The target is the sulfurtransferase TusA: MSMQVAKTLDLKGLSCPLPIVKTAQAIKELASGQLIEALATDPGSVADFNAWCRSTGNELVEQTEQDGVFRFVIRKK

The starting binder is a nanobody, numbered sequentially along its chain: EVQLAESGGGLVEPGGSLRLSCAASGRVDSAFSIGWGRQAPGKQRELVATILFYGRLYYVDSVKGRFTISRDNAKNTVYLQMNSLKPEDTAVYYCNAFTFDPDDDLYDSWGQGTQVTVSS

The predicted pose of the binder on its target:
Amino acid sequence: MSMQVAKTLDLKGLSCPLPIVKTAQAIKELASGQLIEALATDPGSVADFNAWCRSTGNELVEQTEQDGVFRFVIRKK
Amino acid sequence: EVQLAESGGGLVEPGGSLRLSCAASGRVDSAFSIGWGRQAPGKQRELVATILFYGRLYYVDSVKGRFTISRDNAKNTVYLQMNSLKPEDTAVYYCNAFTFDPDDDLYDSWGQGTQVTVSS
Repeated sequence: MSMQVAKTLDLKGLSCPLPIVKTAQAIKELASGQLIEALATDPGSVADFNAWCRSTGNELVEQTEQDGVFRFVIRKK
Repeated sequence: EVQLAESGGGLVEPGGSLRLSCAASGRVDSAFSIGWGRQAPGKQRELVATILFYGRLYYVDSVKGRFTISRDNAKNTVYLQMNSLKPEDTAVYYCNAFTFDPDDDLYDSWGQGTQVTVSS
């Protein structure tokens, strides 16, 4: 199933909390219901994105990992 | 806005210890994270240790097991205990916070920095 994302963020190599910080900045540009994709390599991003989505109401639609890269697809509330 | 003031830097021999303090004031309860970054000569600033709003701690790999971040909520003070210091830890250390204001604007705050020098 393909998902159409409005924006993809390359956050590989960035340390906590920067993957969340940059995603929070970018998602402000999106309309409600649109998707943002974040690619990160910090393993702590898994917990951080889950906590951030829970606290803001944004929906974590997909979370995968391949070759040390964590992929998050988030729907803006 | 959050204001940050560091103290505790200095000159130390390899294997030694230092404890950095960061006094935070202002809208501290809006902080998404608070912690420490450092910048060595000729290098980019890097985040070293962070406490996130939900309690998770982050350390960069090069300091795991040697540095401990902690917070005294009553004093709004964050500490970085640095043990087993190495010459490669030489840097200016900055207290840092990322905050969301009520209008969902995100911004970062950095202190003025405190020098840590590890040399023989």

Nothing here has been measured for affinity: every structure and binding outcome is a computed prediction.

## Mutant 1

What does D104→Y in the binder's CDR3 do to the starting design, which is the first parent?

Result: Computed binding goes down sharply, and the parent stays. D104 hydrogen-bonds to target K28 through its backbone, which tyrosine could also do, yet the mutant has no reliable pose. That contact does not explain the loss.

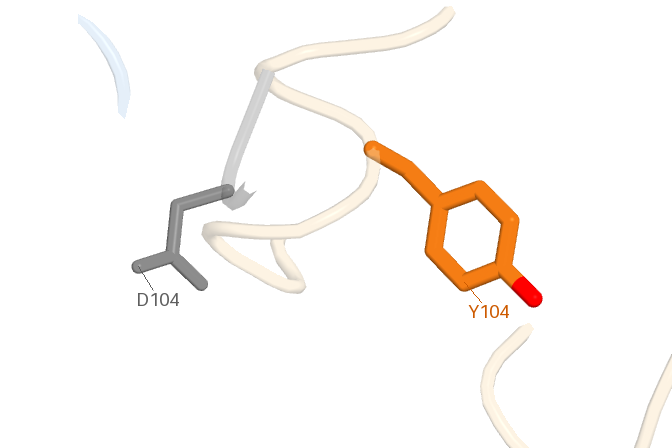
D104→Y overlaid on the parent's pose, with the old side chain gray, the new one orange, and no target residue (blue in other close-ups) near enough to draw. Here and below, any dashes link polar atoms that lie close in one sampled model; the text follows the consensus of the predictions, so the two can differ.

## Mutant 2

How does Y58→V in CDR2 fare?

Result: Predicted binding falls steeply, so the swap is dropped. Y58 lies against target S15 and C16, whereas the mutant cannot be placed with confidence. Valine may be too short to reach this loop.

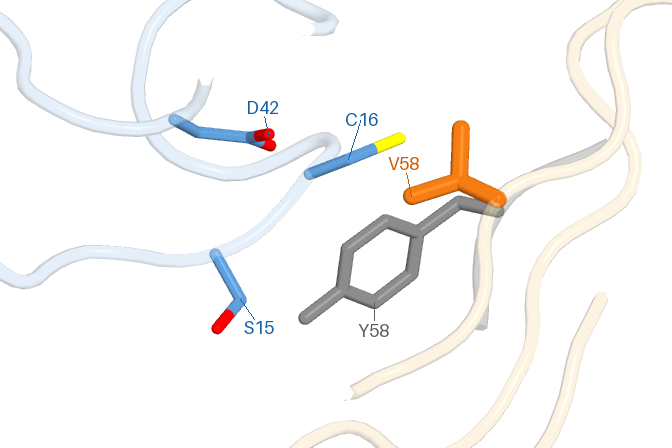
Y58→V overlaid on the parent's pose, with target S15, C16 and D42.

## Mutant 3

What follows from F32→P in CDR1?

Result: Computed binding goes down, and the parent is kept. F32 rests on hydrophobic target residues I20 and W52, but the mutant's pose is uncertain. Proline shortens the side chain and constrains the backbone, and either could be responsible.

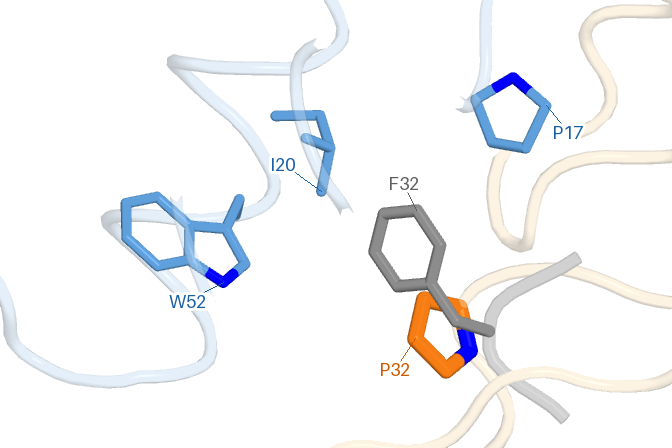
F32→P beside target P17, I20 and W52.

## Mutant 4

What happens with D29→S in CDR1 together with F98→Y in CDR3?

Result: Computed binding goes up, and this mutant becomes the parent. Binder position 29 has no lasting target contact before or after. Y98 keeps phenylalanine's contacts with target P17 and V21 and adds L18. Broader coverage of this nonpolar patch may help, but the two swaps are not tested separately.

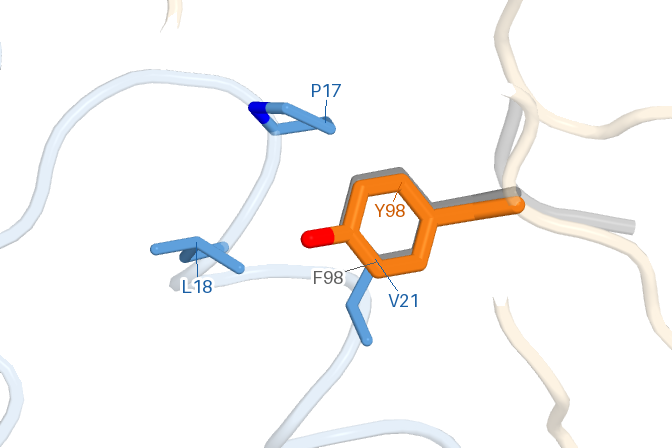
F98→Y beside target P17, L18 and V21.

## Mutant 5

How does F32→L in CDR1 compare with the new parent?

Result: Predicted binding rises, and L32 is carried forward. In the parent, F32 touches target P17, I20 and V21, while leucine touches only V21, so added contact cannot explain the gain. Leucine may fit more easily than the ring, while staying hydrophobic and sparing the backbone proline's constraint.

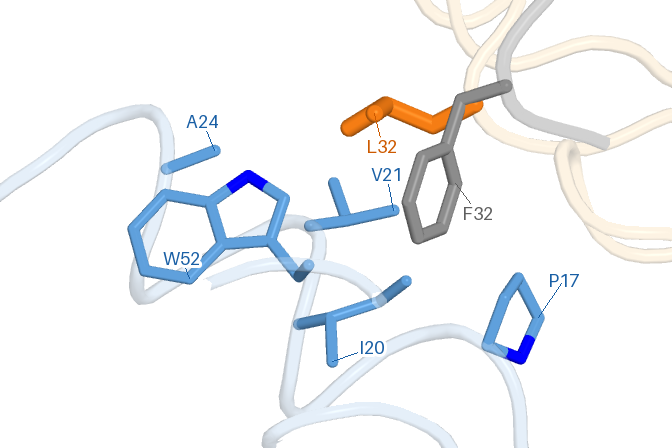
F32→L beside target P17, I20, V21, A24 and W52.

## Mutant 6

What is the effect of S33→L in CDR1 plus L106→W in CDR3?

Result: Computed binding goes down a long way, and neither swap is kept. Binder position 33 still meets target P17, but W106 gives up leucine's packing on target V21 and Q25 and only grazes K28. CDR2 contacts shift too, and binder R56 loses its salt bridge to target D48. Either larger side chain could be pushing the binder out of position.

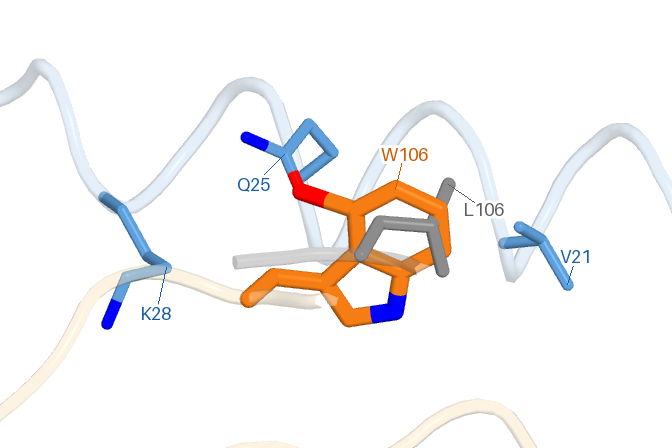
L106→W beside target V21, Q25 and K28.

## Mutant 7

How do L32→M in CDR1 and T50→V in CDR2 perform together?

Result: Predicted binding drops heavily, leaving the parent in place. L32 sits on target V21, and T50 brushes target C16 and P17. The mutant swaps in a more flexible chain and removes a hydroxyl, but with no dependable pose, the loss cannot be traced to either change.

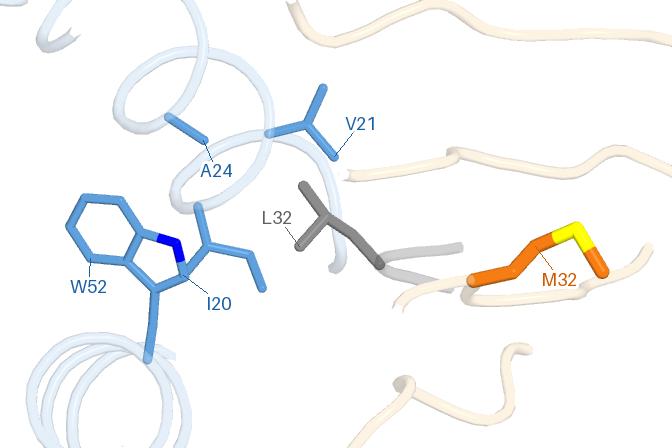
L32→M overlaid on the parent's pose, with target I20, V21, A24 and W52.

## Mutant 8

What comes of L52→F in CDR2 combined with D105→F in CDR3?

Result: Computed binding goes far down, and both swaps are discarded. Binder L52 contacts target C16 and D48, whereas F52 contacts C16, P17 and I20. Binder S33 loses target P17, and F53 shifts from target A51 to S55. F105 loses aspartate's salt bridge to target K28 and finds no stable replacement. Crowding, the lost charge pair or both could be the cause.

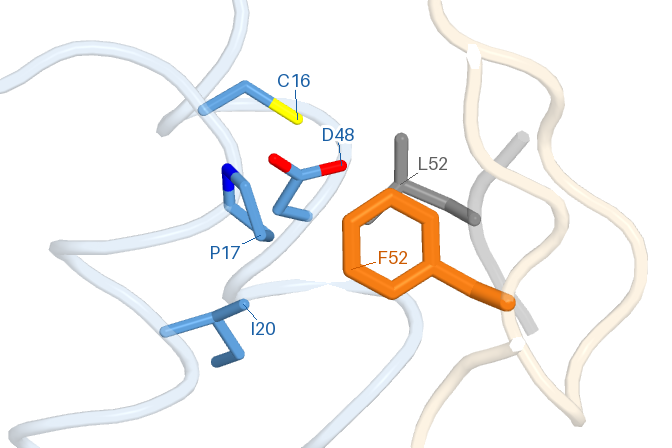
L52→F beside target C16, P17, I20 and D48.

## Mutant 9

What does F100→I in CDR3 do?

Result: Computed binding holds about level, and the parent keeps F100. Both side chains lie on target A24. Its small methyl group appears to accept a branched hydrophobic partner as readily as a ring.

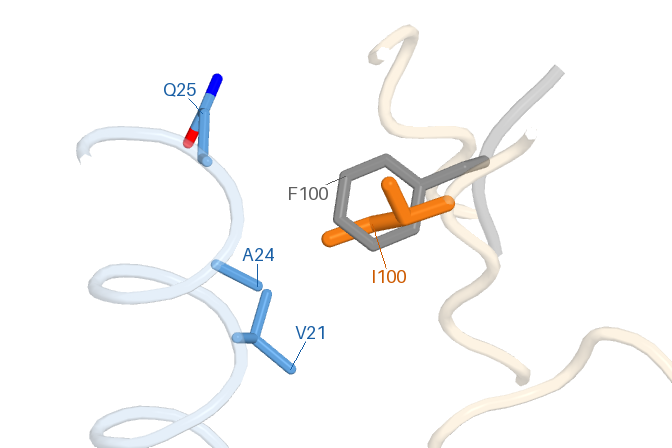
F100→I beside target V21, A24 and Q25.

## Mutant 10

How does the design respond to F53→V in CDR2?

Result: Predicted binding suffers a large fall, so F53 stays. Its ring spans target I20, A51 and W52, a hydrophobic surface on the helices. The mutant has no trustworthy pose, probably because valine is too small to cover that surface.

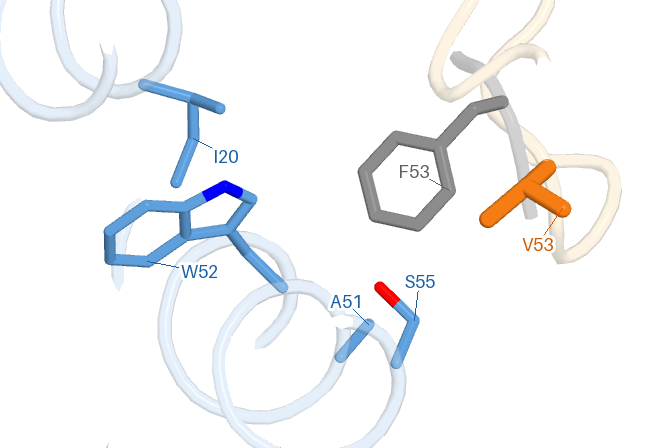
F53→V beside target I20, A51, W52 and S55.

## Mutant 11

What happens with Y58→H in CDR2?

Result: Computed binding goes up, making this the new parent. Histidine keeps tyrosine's contact with target C16, and binder T50 now settles against C16 too. Given the valine outcome, this position seems to favor a flat ring, and the smaller one may let its neighbors sit closer.

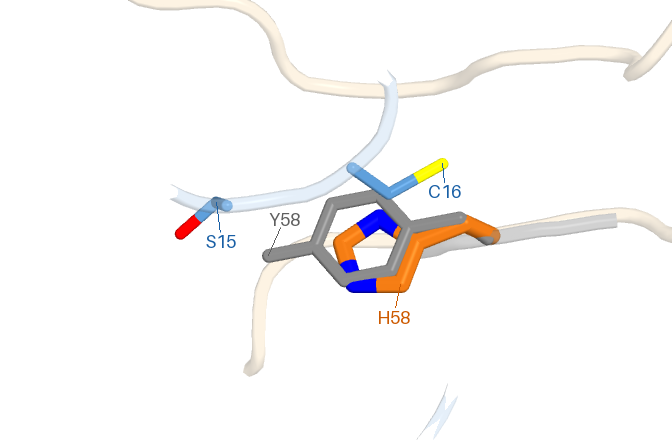
Y58→H beside target S15 and C16.

## Mutant 12

What do S33→L in CDR1 and T50→M in CDR2 do as a pair?

Result: Computed binding goes down markedly, and the parent stands. Both positions still touch target P17, but M50 loses threonine's contact with target C16. Binder H58 gains a hydrogen bond to the C16 backbone, while L52 loses target D48, Y54 loses its bond to the target A47 backbone, and Y98 loses target L18. Space around P17 may be tight. S33→L also appears in mutant 6, but is never tested alone.

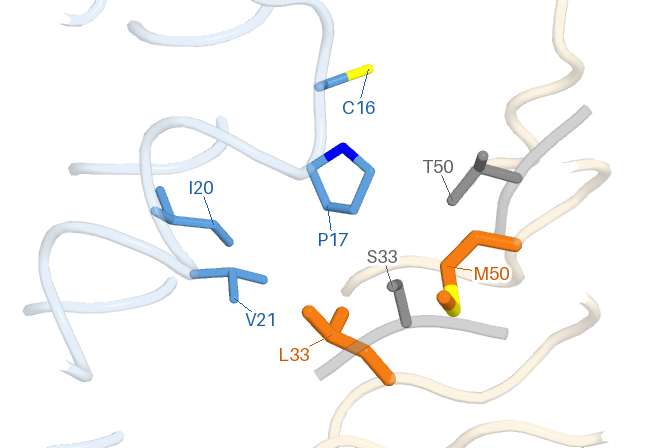
T50→M and S33→L beside target C16, P17, I20 and V21.

## Mutant 13

How does L52→G in CDR2 turn out?

Result: Predicted binding declines steeply, and leucine is retained. Binder L52 bridges target C16 and D48, while the glycine mutant yields no convincing pose. Removing the side chain probably leaves a gap and may loosen the loop.

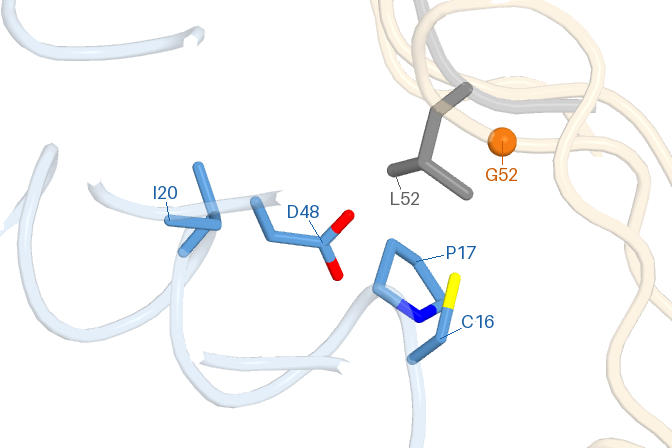
L52→G beside target C16, P17, I20 and D48.

## Mutant 14

What does D104→Y in CDR3 do in the current parent?

Result: Computed binding is essentially unchanged, and the swap is not adopted. Y104 keeps the backbone hydrogen bond to target K28, though binder F100 loses target Q25. A backbone bond needs no particular side chain, but the large loss in mutant 1 suggests that this tolerance depends on the rest of the binder.

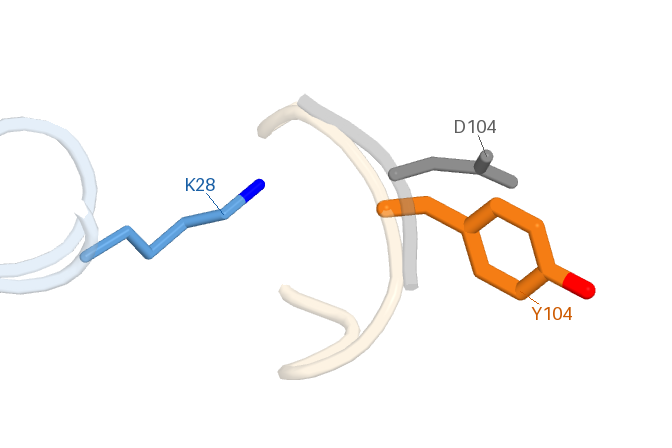
D104→Y beside target K28.

## Mutant 15

What is the outcome of L106→V in CDR3?

Result: Predicted binding stays about the same, so L106 remains. Valine keeps target Q25 and trades V21 for A24. Binder F100 loses Q25, and D104 loses its backbone bond to target K28. This end of the interface seems able to absorb some rearrangement.

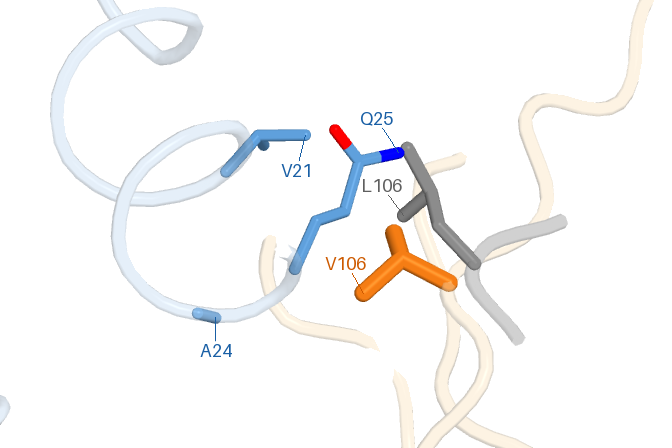
L106→V beside target V21, A24 and Q25.

## Mutant 16

How does D105→N in CDR3 compare with the parent?

Result: Computed binding holds steady, and the parent is kept. D105 makes only glancing contact with target K28 here, whereas N105 hydrogen-bonds to it. Binder L32 gains target I20, L47 gains P17 and the D103 backbone bonds to K28, while F100 loses Q25. A negative charge at binder position 105 appears dispensable in this parent.

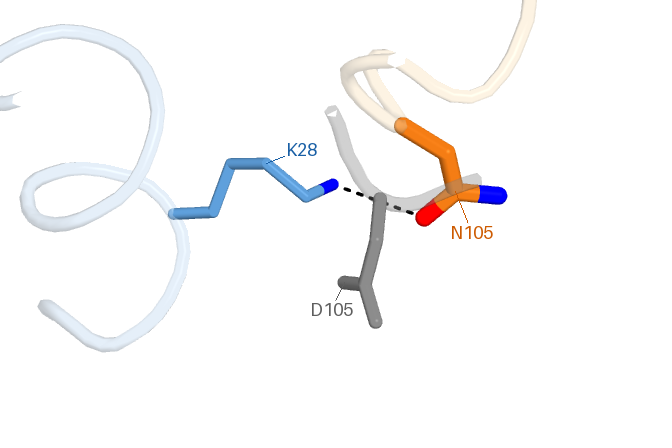
D105→N beside target K28.

## The best design

Mutant 11 is the best overall, carrying D29→S, F32→L, Y58→H and F98→Y. Its computed binding is far above that of the start, and its interface is predicted with confidence.

Its sequence is: EVQLAESGGGLVEPGGSLRLSCAASGRVSSALSIGWGRQAPGKQRELVATILFYGRLHYVDSVKGRFTISRDNAKNTVYLQMNSLKPEDTAVYYCNAYTFDPDDDLYDSWGQGTQVTVSS

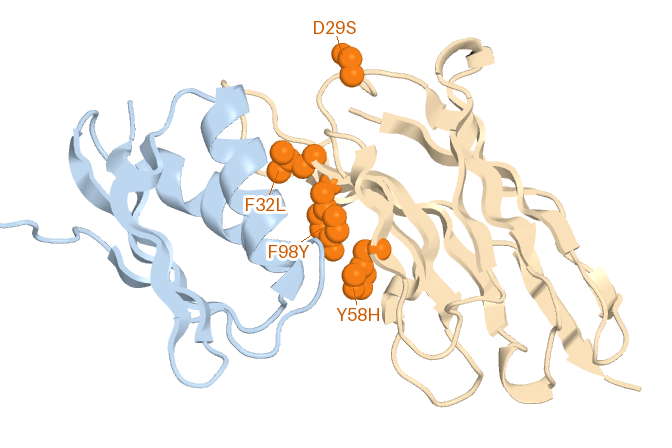
The final complex, with TusA pale blue, the nanobody pale orange and the side chains that differ from the start as orange spheres.

## What TusA wants from a binder

The predictions favor close-fitting, largely hydrophobic cover over target C16, P17, L18 and V21. On the binder, that means leucine at 32 and 52, a ring at 58 (histidine over tyrosine), and tyrosine at 98, which arrives together with S29. Small residues at 33 and 50 are the safer choice, although those positions change only in paired swaps.

On the neighboring helix, the models favor a large hydrophobic side chain, binder F53, against target A51 and W52. Binder Y54 hydrogen-bonds to target A47 and D48, and R56 forms a salt bridge with D48. Both look worth keeping, though neither is varied.

Around target A24, Q25 and K28 there is more freedom. Predicted binding is similar with phenylalanine or isoleucine at binder position 100, leucine or valine at 106, and aspartate or asparagine at 105. Tyrosine at 104 is tolerated only in the later parent.

The predictions argue against proline at binder position 32, glycine at 52 and valine at 53 or 58. They also disfavor the pairs that add bulk near target P17, and the pairing of M32 with V50.